The site on the plasmid stabilization protein ParE from Hyphomicrobiales posed a problem of mixed chemistry. Leucines on a short helix and a neighbouring loop offered a greasy surface, while the nearby strands interspersed hydrophobic side chains with acidic and basic ones. A binder had to cover the hydrocarbon without stranding those charges.

Target sequence: MTKFTPTAAAFIRKERSYLIGNSRAAARRFVEDIGSVVRMLNEYPQAGAELDLLKGTPLQGVRRWVKGNYTFDYELDAEGEAVVILVRHHAQDDPFLTYEPDDNEDCDP

Starting sequence of the 88-residue minibinder: SAFKREIKQIIEILKEKLKHLSPEAREFLEKFFAKVEEILEEEDREEALKRLNDLIDEYARLASSMDDSAVRAVVELLRKLVSQADSN

Predicted complex (target, then binder):
């Protein structure tokens, strides 16, 4: 089962509250996107891209998945289950994606 | 810029993954990260990279006197990131 660190969970709660106050449609999409990522990571925890640059470093094994306007940095625990470390808003004004050699190809809604 | 964003993102992840370190190691790394983030405010990319390399050399020397391999590995990770940015 996919787990979230306290930091990642706090971001999700704060972002949801912010979106509810601004756009119910955006809040609905955010909740749907979180659910989609959780389902995907429950079945395919290894699907997120791992960067060669991080091999042999303290971040070895950190993976990235993009869904909607958000980036999910996660790792696998000892049982091979996903642990989401950080959730961030994807910058819309930056055309470069620094950690995504792979697209989100194994999304299973 | 892309390299500044990447380094800032890496620092955020490191802070999460390294919460278990001793208070001394965490304080050392927080000071290191703060200086890195200060240098990233430099608008001139080449000047920022030069200052980052100098900082990394300084902190690598300081880390060699510490008995914590994670601290040394973090400094070396930042060196790799800066080296990758410099090669583009």
């Amino acid at each position: 089962m996919t787990k979230f660190t306290p930091t990642a969970a706090a971001f999700i709660r704060k972002e949801r509250s912010y979106l509810i106050g601004n756009s119910r449609a955006a809040a609905r999409r955010f909740v749907e996107d979180i659910g989609s990522v959780v389902r995907m990571l429950n079945e395919y925890p290894q699907a997120g891209a791992e960067l060669d640059l991080l091999k042999g470093t303290p971040l070895q094994g950190v993976r990235r998945w993009v869904k909607g306007n958000y980036t999910f940095d996660y790792e696998l625990d000892a049982e091979g289950e996903a642990v989401v470390i950080l959730v961030r808003h994807h910058a819309q004004d930056d055309p470069f994606l620094t950690y995504e050699p792979d697209d989100n190809e194994d999304c299973d809604p | 810029s892309a390299f500044k964003r990447e380094i800032k993102q890496i620092i955020e992840i490191l802070k999460e993954k390294l919460k278990h370190l001793s208070p001394e190691a965490r304080e050392f790394l927080e000071k290191f990260f703060a200086k890195v983030e200060e240098i990233l405010e430099e608008e001139d990319r080449e000047e920022a990279l030069k200052r980052l390399n100098d900082l990394i050399d300084e902190y690598a020397r300081l880390a060699s006197s510490m008995d914590d391999s994670a601290v040394r590995a973090v400094v070396e990770l930042l060196r790799k990131l800066v080296s990758q940015a410099d090669s583009n």

The binder met the target with its first and fourth helices. All structures and outcomes here were computed, and no affinity was measured. Each candidate was built from the best design so far, the incumbent, and every swap refers to a binder position.

The first candidate, E12D, shortened a helix 1 glutamate that only grazed the target's Leu86. Compared with the incumbent, it produced roughly equivalent predicted binding. Asp12 grazed the same leucine and kept the charge, so the lost methylene probably had little to do. The starting design stayed in place.

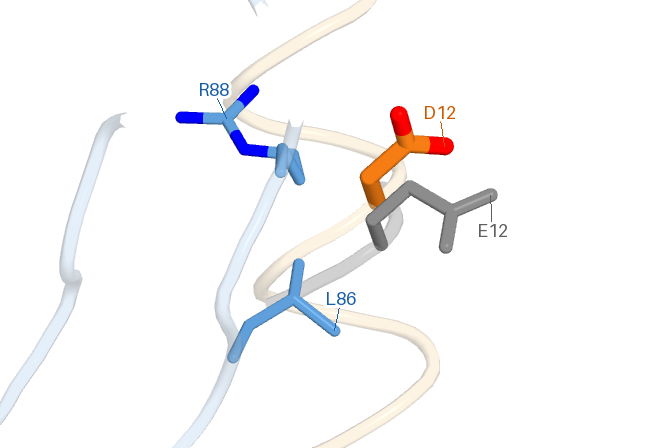
E12D beside the target's Leu86 and Arg88, with the old side chain in gray, the new one in orange and target residues in blue. Only one of the repeated predictions is pictured each time, with dashes for its possible hydrogen bonds; the text follows the consensus of the predictions, so the two can differ.

I10M replaced a helix 1 isoleucine that rested on the target's Leu59. The takeaway was that predicted binding improved greatly, and this candidate became the incumbent. The binder shifted, and Met10 lay against the target's Leu54. The binder's Leu18 and Ala73 picked up Leu59, and its Lys17 hydrogen-bonded to the backbone of the target's Gln60, although some packing by binder positions 13, 17 and 77 was lost. Flexible, unbranched methionine may have let the helix settle more comfortably against the leucines.

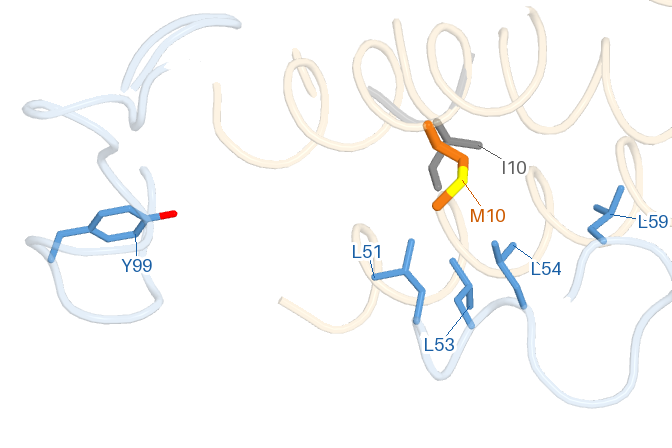
I10M with the target's Leu51, Leu53, Leu54, Leu59 and Tyr99.

L77I altered a helix 4 leucine that by then touched the target's Leu53, Leu54 and Leu59. Once it was made, the modelled interaction was strengthened, and the swap was carried forward. The pose moved again: Ile77 kept only Leu54, while the binder's Met10 gained Leu53. The binder also lost the salt bridge from its Arg5 to the target's Asp94, along with some packing on Pro58 and Leu59. With so much given up, the contacts did not readily explain the gain, though the new branching may have allowed better seating.

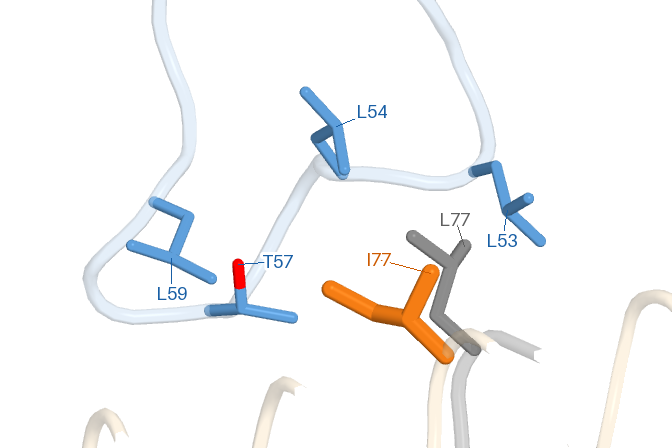
L77I among the target's Leu53, Leu54, Thr57 and Leu59.

A73Q put glutamine in place of a helix 4 alanine that brushed the target's Thr57 and Pro58. Against the incumbent, it produced far looser predicted binding and was dropped. Gln73 did pack on Pro58, but a longer polar side chain may have crowded that loop or shed water without finding a hydrogen-bond partner.

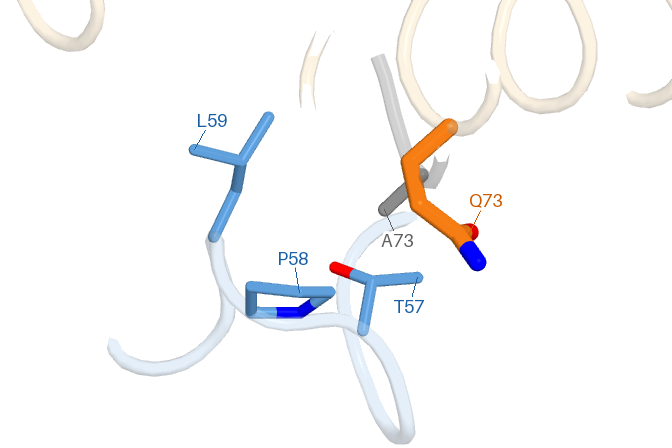
A73Q next to the target's Thr57, Pro58 and Leu59.

A73K tried lysine at the same lightly touching alanine. The verdict was that predicted binding deteriorated sharply, so alanine stayed. Lys73 also lay on the target's Pro58. Since a neutral and a charged replacement fared alike, their shared length or polarity was a likelier cause than charge itself.

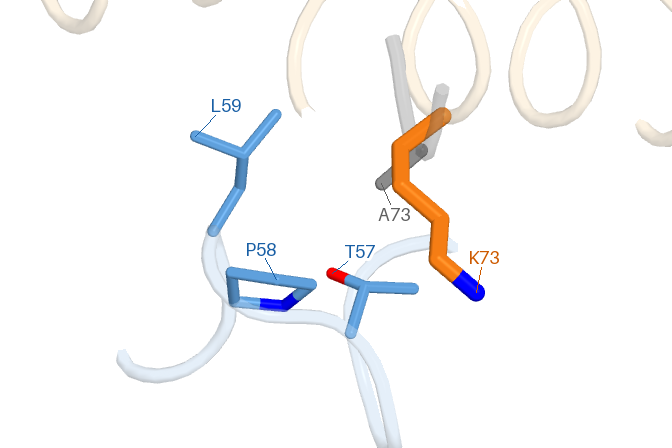
A73K next to the target's Thr57, Pro58 and Leu59.

I77W exchanged the binder isoleucine resting on the target's Leu54 for tryptophan. With this swap, the modelled interaction was severely undermined, and the incumbent stood. No reliable binding arrangement emerged, leaving no new contacts to inspect. A rigid indole was plausibly too large for a space that had accommodated leucine and isoleucine.

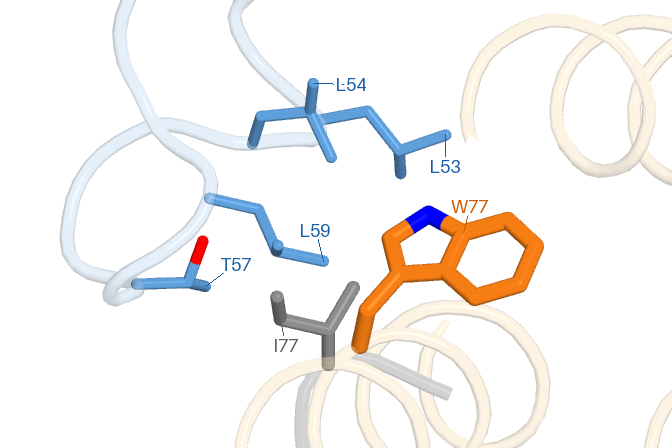
I77W with the target's Leu53, Leu54, Thr57 and Leu59.

E12D+L18T+D54E changed two helix 1 residues, Glu12, now packed on the target's Leu86, and Leu18, on its Leu59, along with the binder's Asp54, which had no lasting target contact from helix 3. Relative to the incumbent, the combination produced tighter predicted binding, and all three swaps were carried forward. Asp12 and Thr18 kept their predecessors' partners, Glu54 stayed clear of the target, and the binder's Ile77 gained the target's Thr57. E12D had been neutral in the starting design, but nothing separated the three here, so none could take the credit.

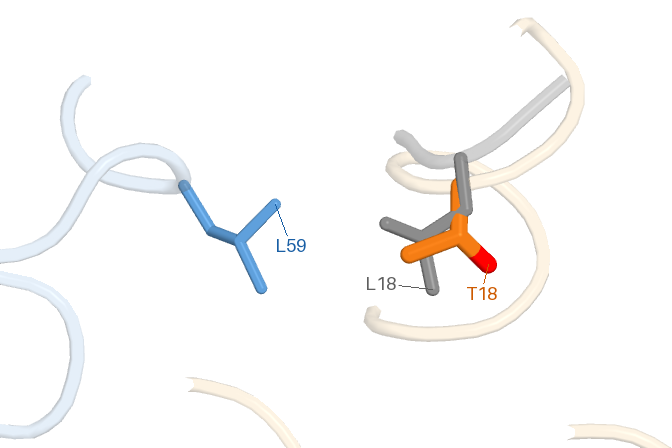
L18T beside the target's Leu59.

In I13M+V74T+Q84L, the most engaged residue was the binder's Ile13, which sat on the target's Val62, Asp73 and Leu86. On helix 4, Val74 only skimmed the target's Leu59, and Gln84 its Leu53. The upshot was a steep fall in predicted binding, and the set was discarded. Met13 kept Val62 but otherwise moved to Leu54 and Ile85, the other two positions remained marginal, and the binder's Glu16 lost Leu86. Binder positions 73 and 77 gained some loop packing. A poorer fit on the strands was one possible cause, but the helix 4 swaps could also have contributed.

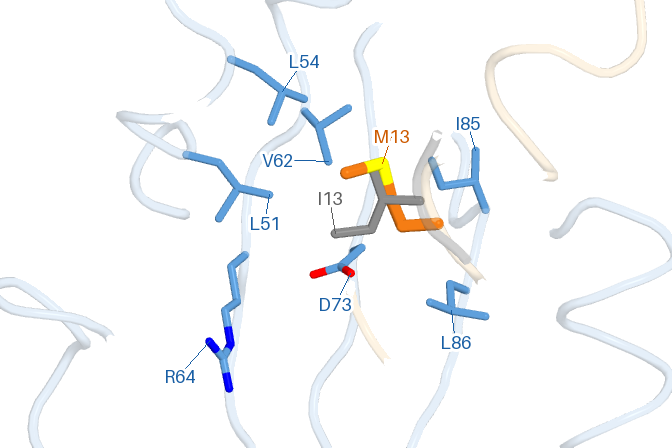
I13M with the target's Leu54, Val62, Asp73, Ile85 and Leu86 among the surrounding residues.

I13V+L21A+A48V trimmed the same isoleucine and changed the binder's Leu21, in a loop, and Ala48, in helix 3, neither in regular contact with the target. After these swaps, the modelled interaction was preserved at about the incumbent's level, and they were not adopted. Val13 held the target's Val62 and Leu86 and traded Asp73 for Leu51, while the other two positions stayed off the interface. The binder's Glu16 and Lys17 lost Ile85, and helix 4 gained packing on Thr57 and Leu53. A smaller branched side chain appeared acceptable at position 13, at least in this company.

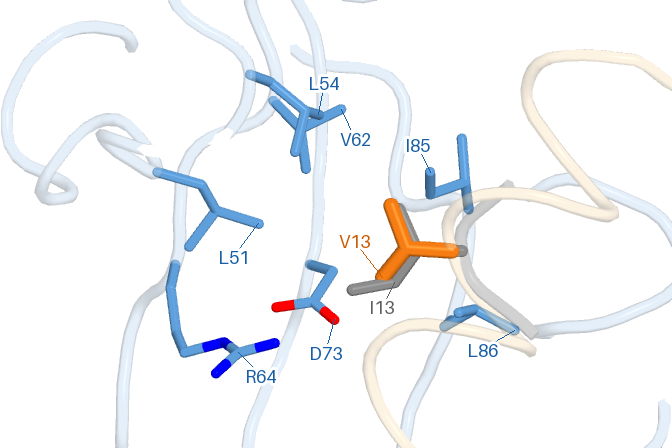
I13V with the target's Leu51, Val62, Asp73 and Leu86 among the surrounding residues.

M10W+T18L+S69Y replaced the binder's Met10, packed on the target's Leu53 and Leu54, its Thr18, on Leu59, and its Ser69, at the fringe of Pro58. Set against the incumbent, it produced much looser predicted binding and was not kept. The binder shifted, Trp10 retained only Leu53, and neither Leu18 nor Tyr69 held a contact. The binder's Gln9 left the target's Arg88, and its Ile13 left Val62 and Asp73. The indole might have levered helix 1 off the strands, although its effect was not isolated.

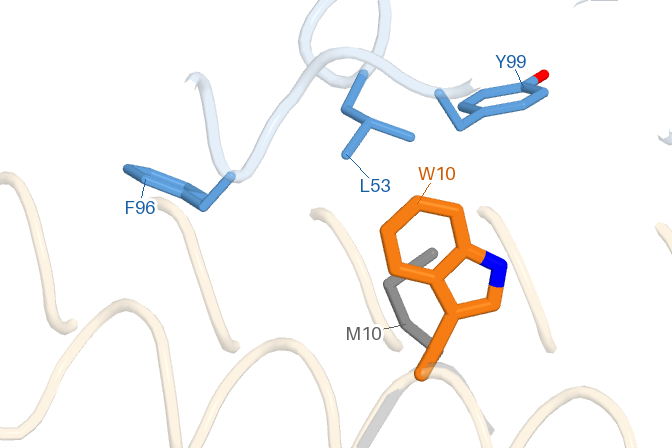
M10W with the target's Leu53, Phe96 and Tyr99, the old binder laid onto the new pose.

L81F placed a ring where a helix 4 leucine packed on the target's Leu53. The takeaway here was that predicted binding deteriorated, so leucine remained. Phe81 touched the same partner, and the contacts offered no clear explanation. A flat ring may simply have nested less well against Leu53.

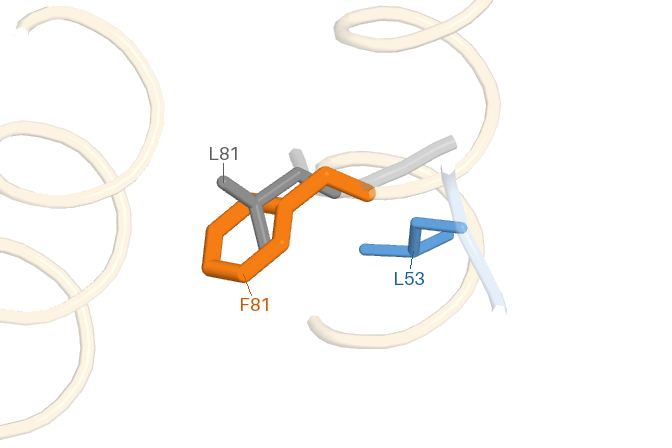
L81F against the target's Leu53.

E16Q removed the charge from a helix 1 glutamate that hydrogen-bonded to the target's Thr7 and packed on Thr7, Ile85 and Leu86. Once it was made, the modelled interaction was essentially preserved, and the incumbent stayed. Gln16 reproduced all of those contacts, suggesting that reach and hydrogen bonding mattered here more than charge.

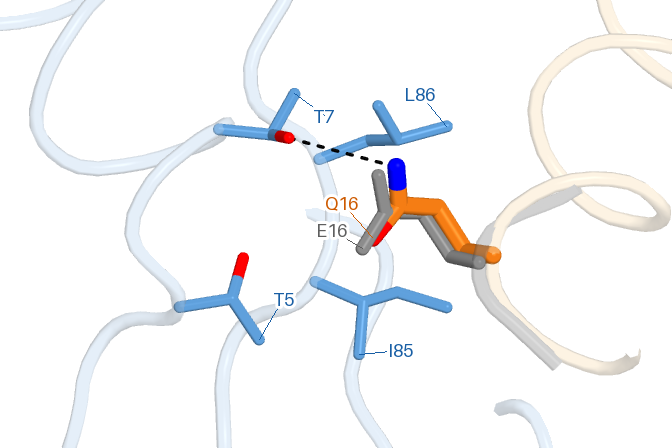
E16Q with the target's Thr5, Thr7, Ile85 and Leu86.

R5Y replaced an arginine near the start of helix 1 that lay on the target's Ala91 and formed a salt bridge with Asp93. It produced predicted binding on a par with the incumbent's and was not taken up. Tyr5 packed along Ala91, Asp93 and Asp94, while the binder's Ile13 and Glu16 lost Leu86. Either the ring's packing made up for the losses, or the salt bridge had been worth little.

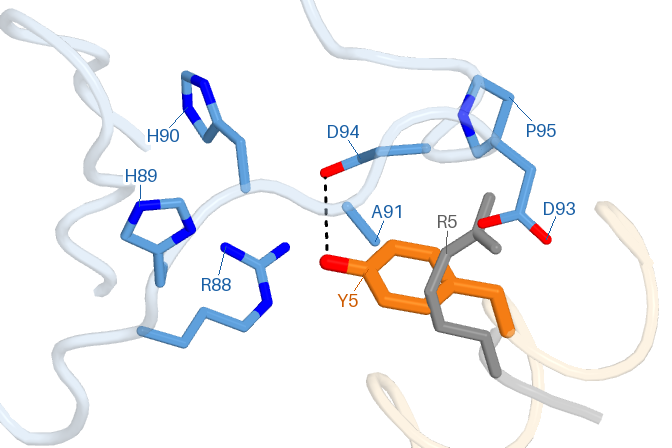
R5Y near the target's Arg88, Ala91, Asp93 and Asp94.

E16P put proline in place of the binder glutamate that engaged the target's Thr7, Ile85 and Leu86. The result was that predicted binding deteriorated badly, and the swap was dropped. Pro16 had no hydrogen bond to Thr7 and scarcely reached Ile85. The binder's Lys17 lost Ile85, and contact with the target's Leu59 passed from binder Thr18 to Leu14. Unlike glutamine, proline lacks both a polar tip and a backbone NH, so it probably distorted the helix as well as giving up contacts.

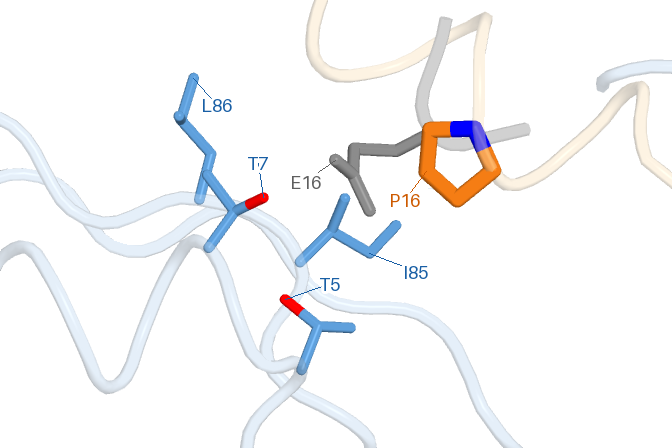
E16P with the target's Thr5, Thr7, Ile85 and Leu86.

L81Y offered tyrosine in place of the binder leucine on the target's Leu53. With it, the modelled interaction was heavily undermined, and the incumbent held. Tyr81 still touched Leu53, while the binder's Lys17 lost the target's Ile85. Both aromatics had now fallen short of leucine, which pointed to shape, and a poorly solvated hydroxyl could have accounted for tyrosine's larger penalty.

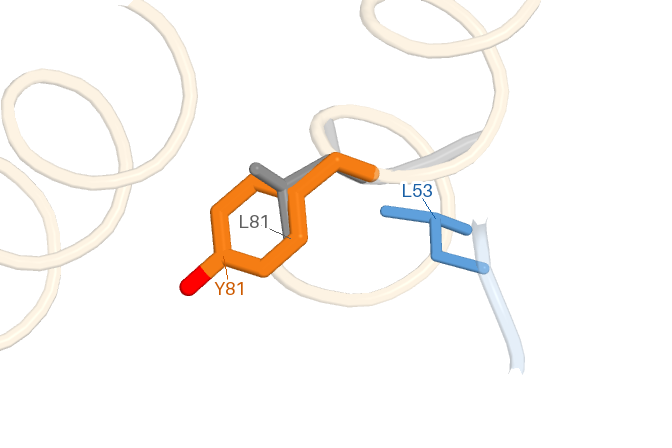
L81Y against the target's Leu53.

K17Y replaced a helix 1 lysine that stretched across the target's Leu59, Val62 and Ile85 and formed a salt bridge with Glu75. Compared with the incumbent, it produced far looser predicted binding and was set aside. The model found no dependable pose. Lysine had suited this mixed patch, with methylenes for the hydrophobic residues and an amine for the acid, and a rigid neutral ring presumably could not do both jobs.

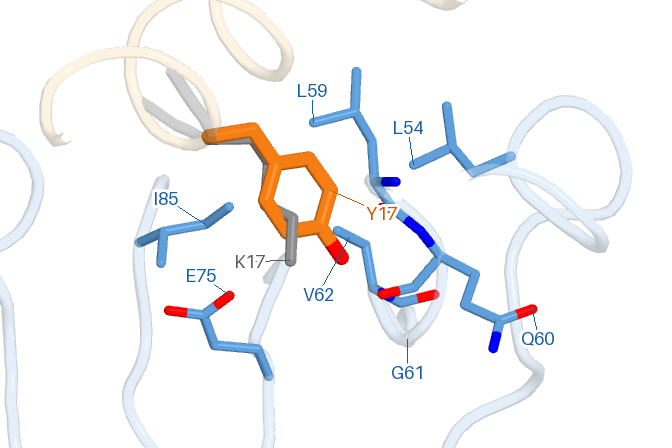
K17Y near the target's Leu59, Val62, Glu75 and Ile85, the variant laid onto the earlier design's pose.

K19R changed a lysine in the loop after helix 1 that hydrogen-bonded to the target's Thr7. The takeaway was that predicted binding held about steady, so the incumbent remained. Arg19 formed a salt bridge with the target's Glu75 instead, and the binder's Ile77 added Leu53 and Leu59. One polar contact had seemingly been traded for another of similar value.

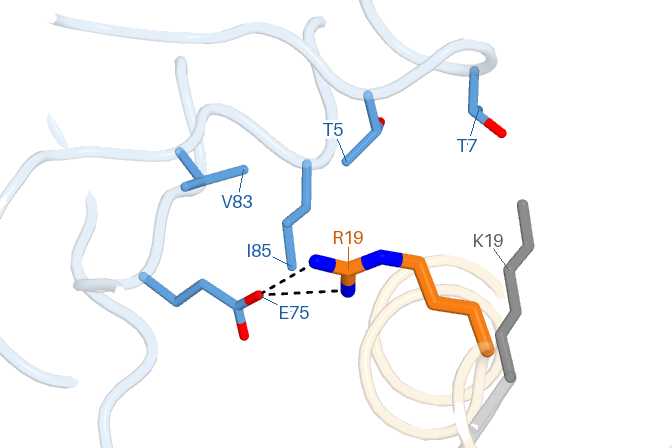
K19R with the target's Thr7, Glu75 and Ile85 among the nearby residues.

K17F+A73L+V74I changed the binder lysine that paired with the target's Glu75 and lay over Leu59, Val62 and Ile85. It also enlarged the binder's Ala73, which grazed the target's Thr57 to Leu59, and Val74, which grazed Leu59. Once these swaps were made, the modelled interaction was greatly undermined, and they were not kept. No trustworthy pose was found. The blame could not be divided, but an aromatic at position 17 and longer side chains at 73 had each been costly alone.

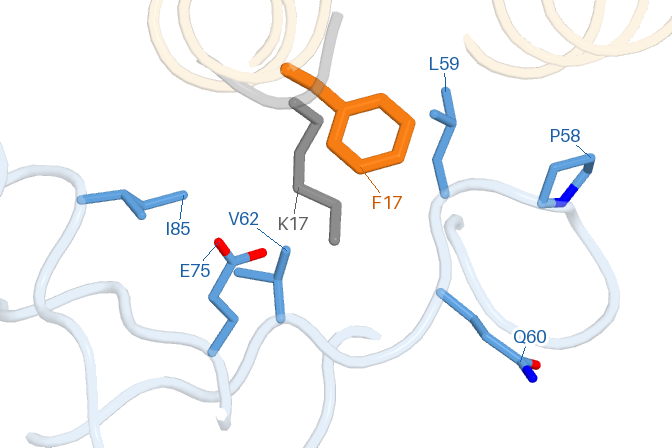
K17F near the target's Leu59, Val62, Glu75 and Ile85, the variant laid onto the earlier design's pose.

The best design overall carried I10M+E12D+L18T+D54E+L77I. It had a confidently modelled interface and was predicted to bind far better than the start.

Final sequence: SAFKREIKQMIDILKEKTKHLSPEAREFLEKFFAKVEEILEEEDREEALKRLNELIDEYARLASSMDDSAVRAVVEILRKLVSQADSN

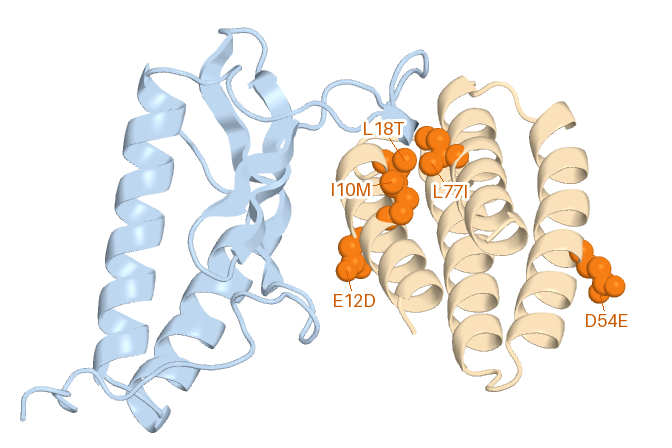
The final complex, with the target in pale blue, the binder in pale orange and the side chains that differ from the start as orange spheres.

For the target's Leu53 and Leu54, the predictions favored aliphatic binder side chains of moderate size: methionine at 10, isoleucine at 77 and leucine at 81, with Lys80 also leaning on Leu53. Along the strands, they favored isoleucine or possibly valine at binder position 13, over the target's Val62 and Leu86. They also favored glutamate or glutamine at 16 to hydrogen-bond with the target's Thr7, and lysine at 17 to cross the hydrophobic patch and reach its Glu75. Binder positions 5, 12 and 19 tolerated the alternatives tried, and Thr18, on the target's Leu59, was supported only as part of a group.

The predictions argued against aromatic rings at binder positions 17, 77 and 81, and less certainly at 10, against proline at 16, and against long side chains in place of the alanine at 73. Added contacts alone were no guide to predicted binding, and the designs favored were those that matched this site's shape without extra bulk.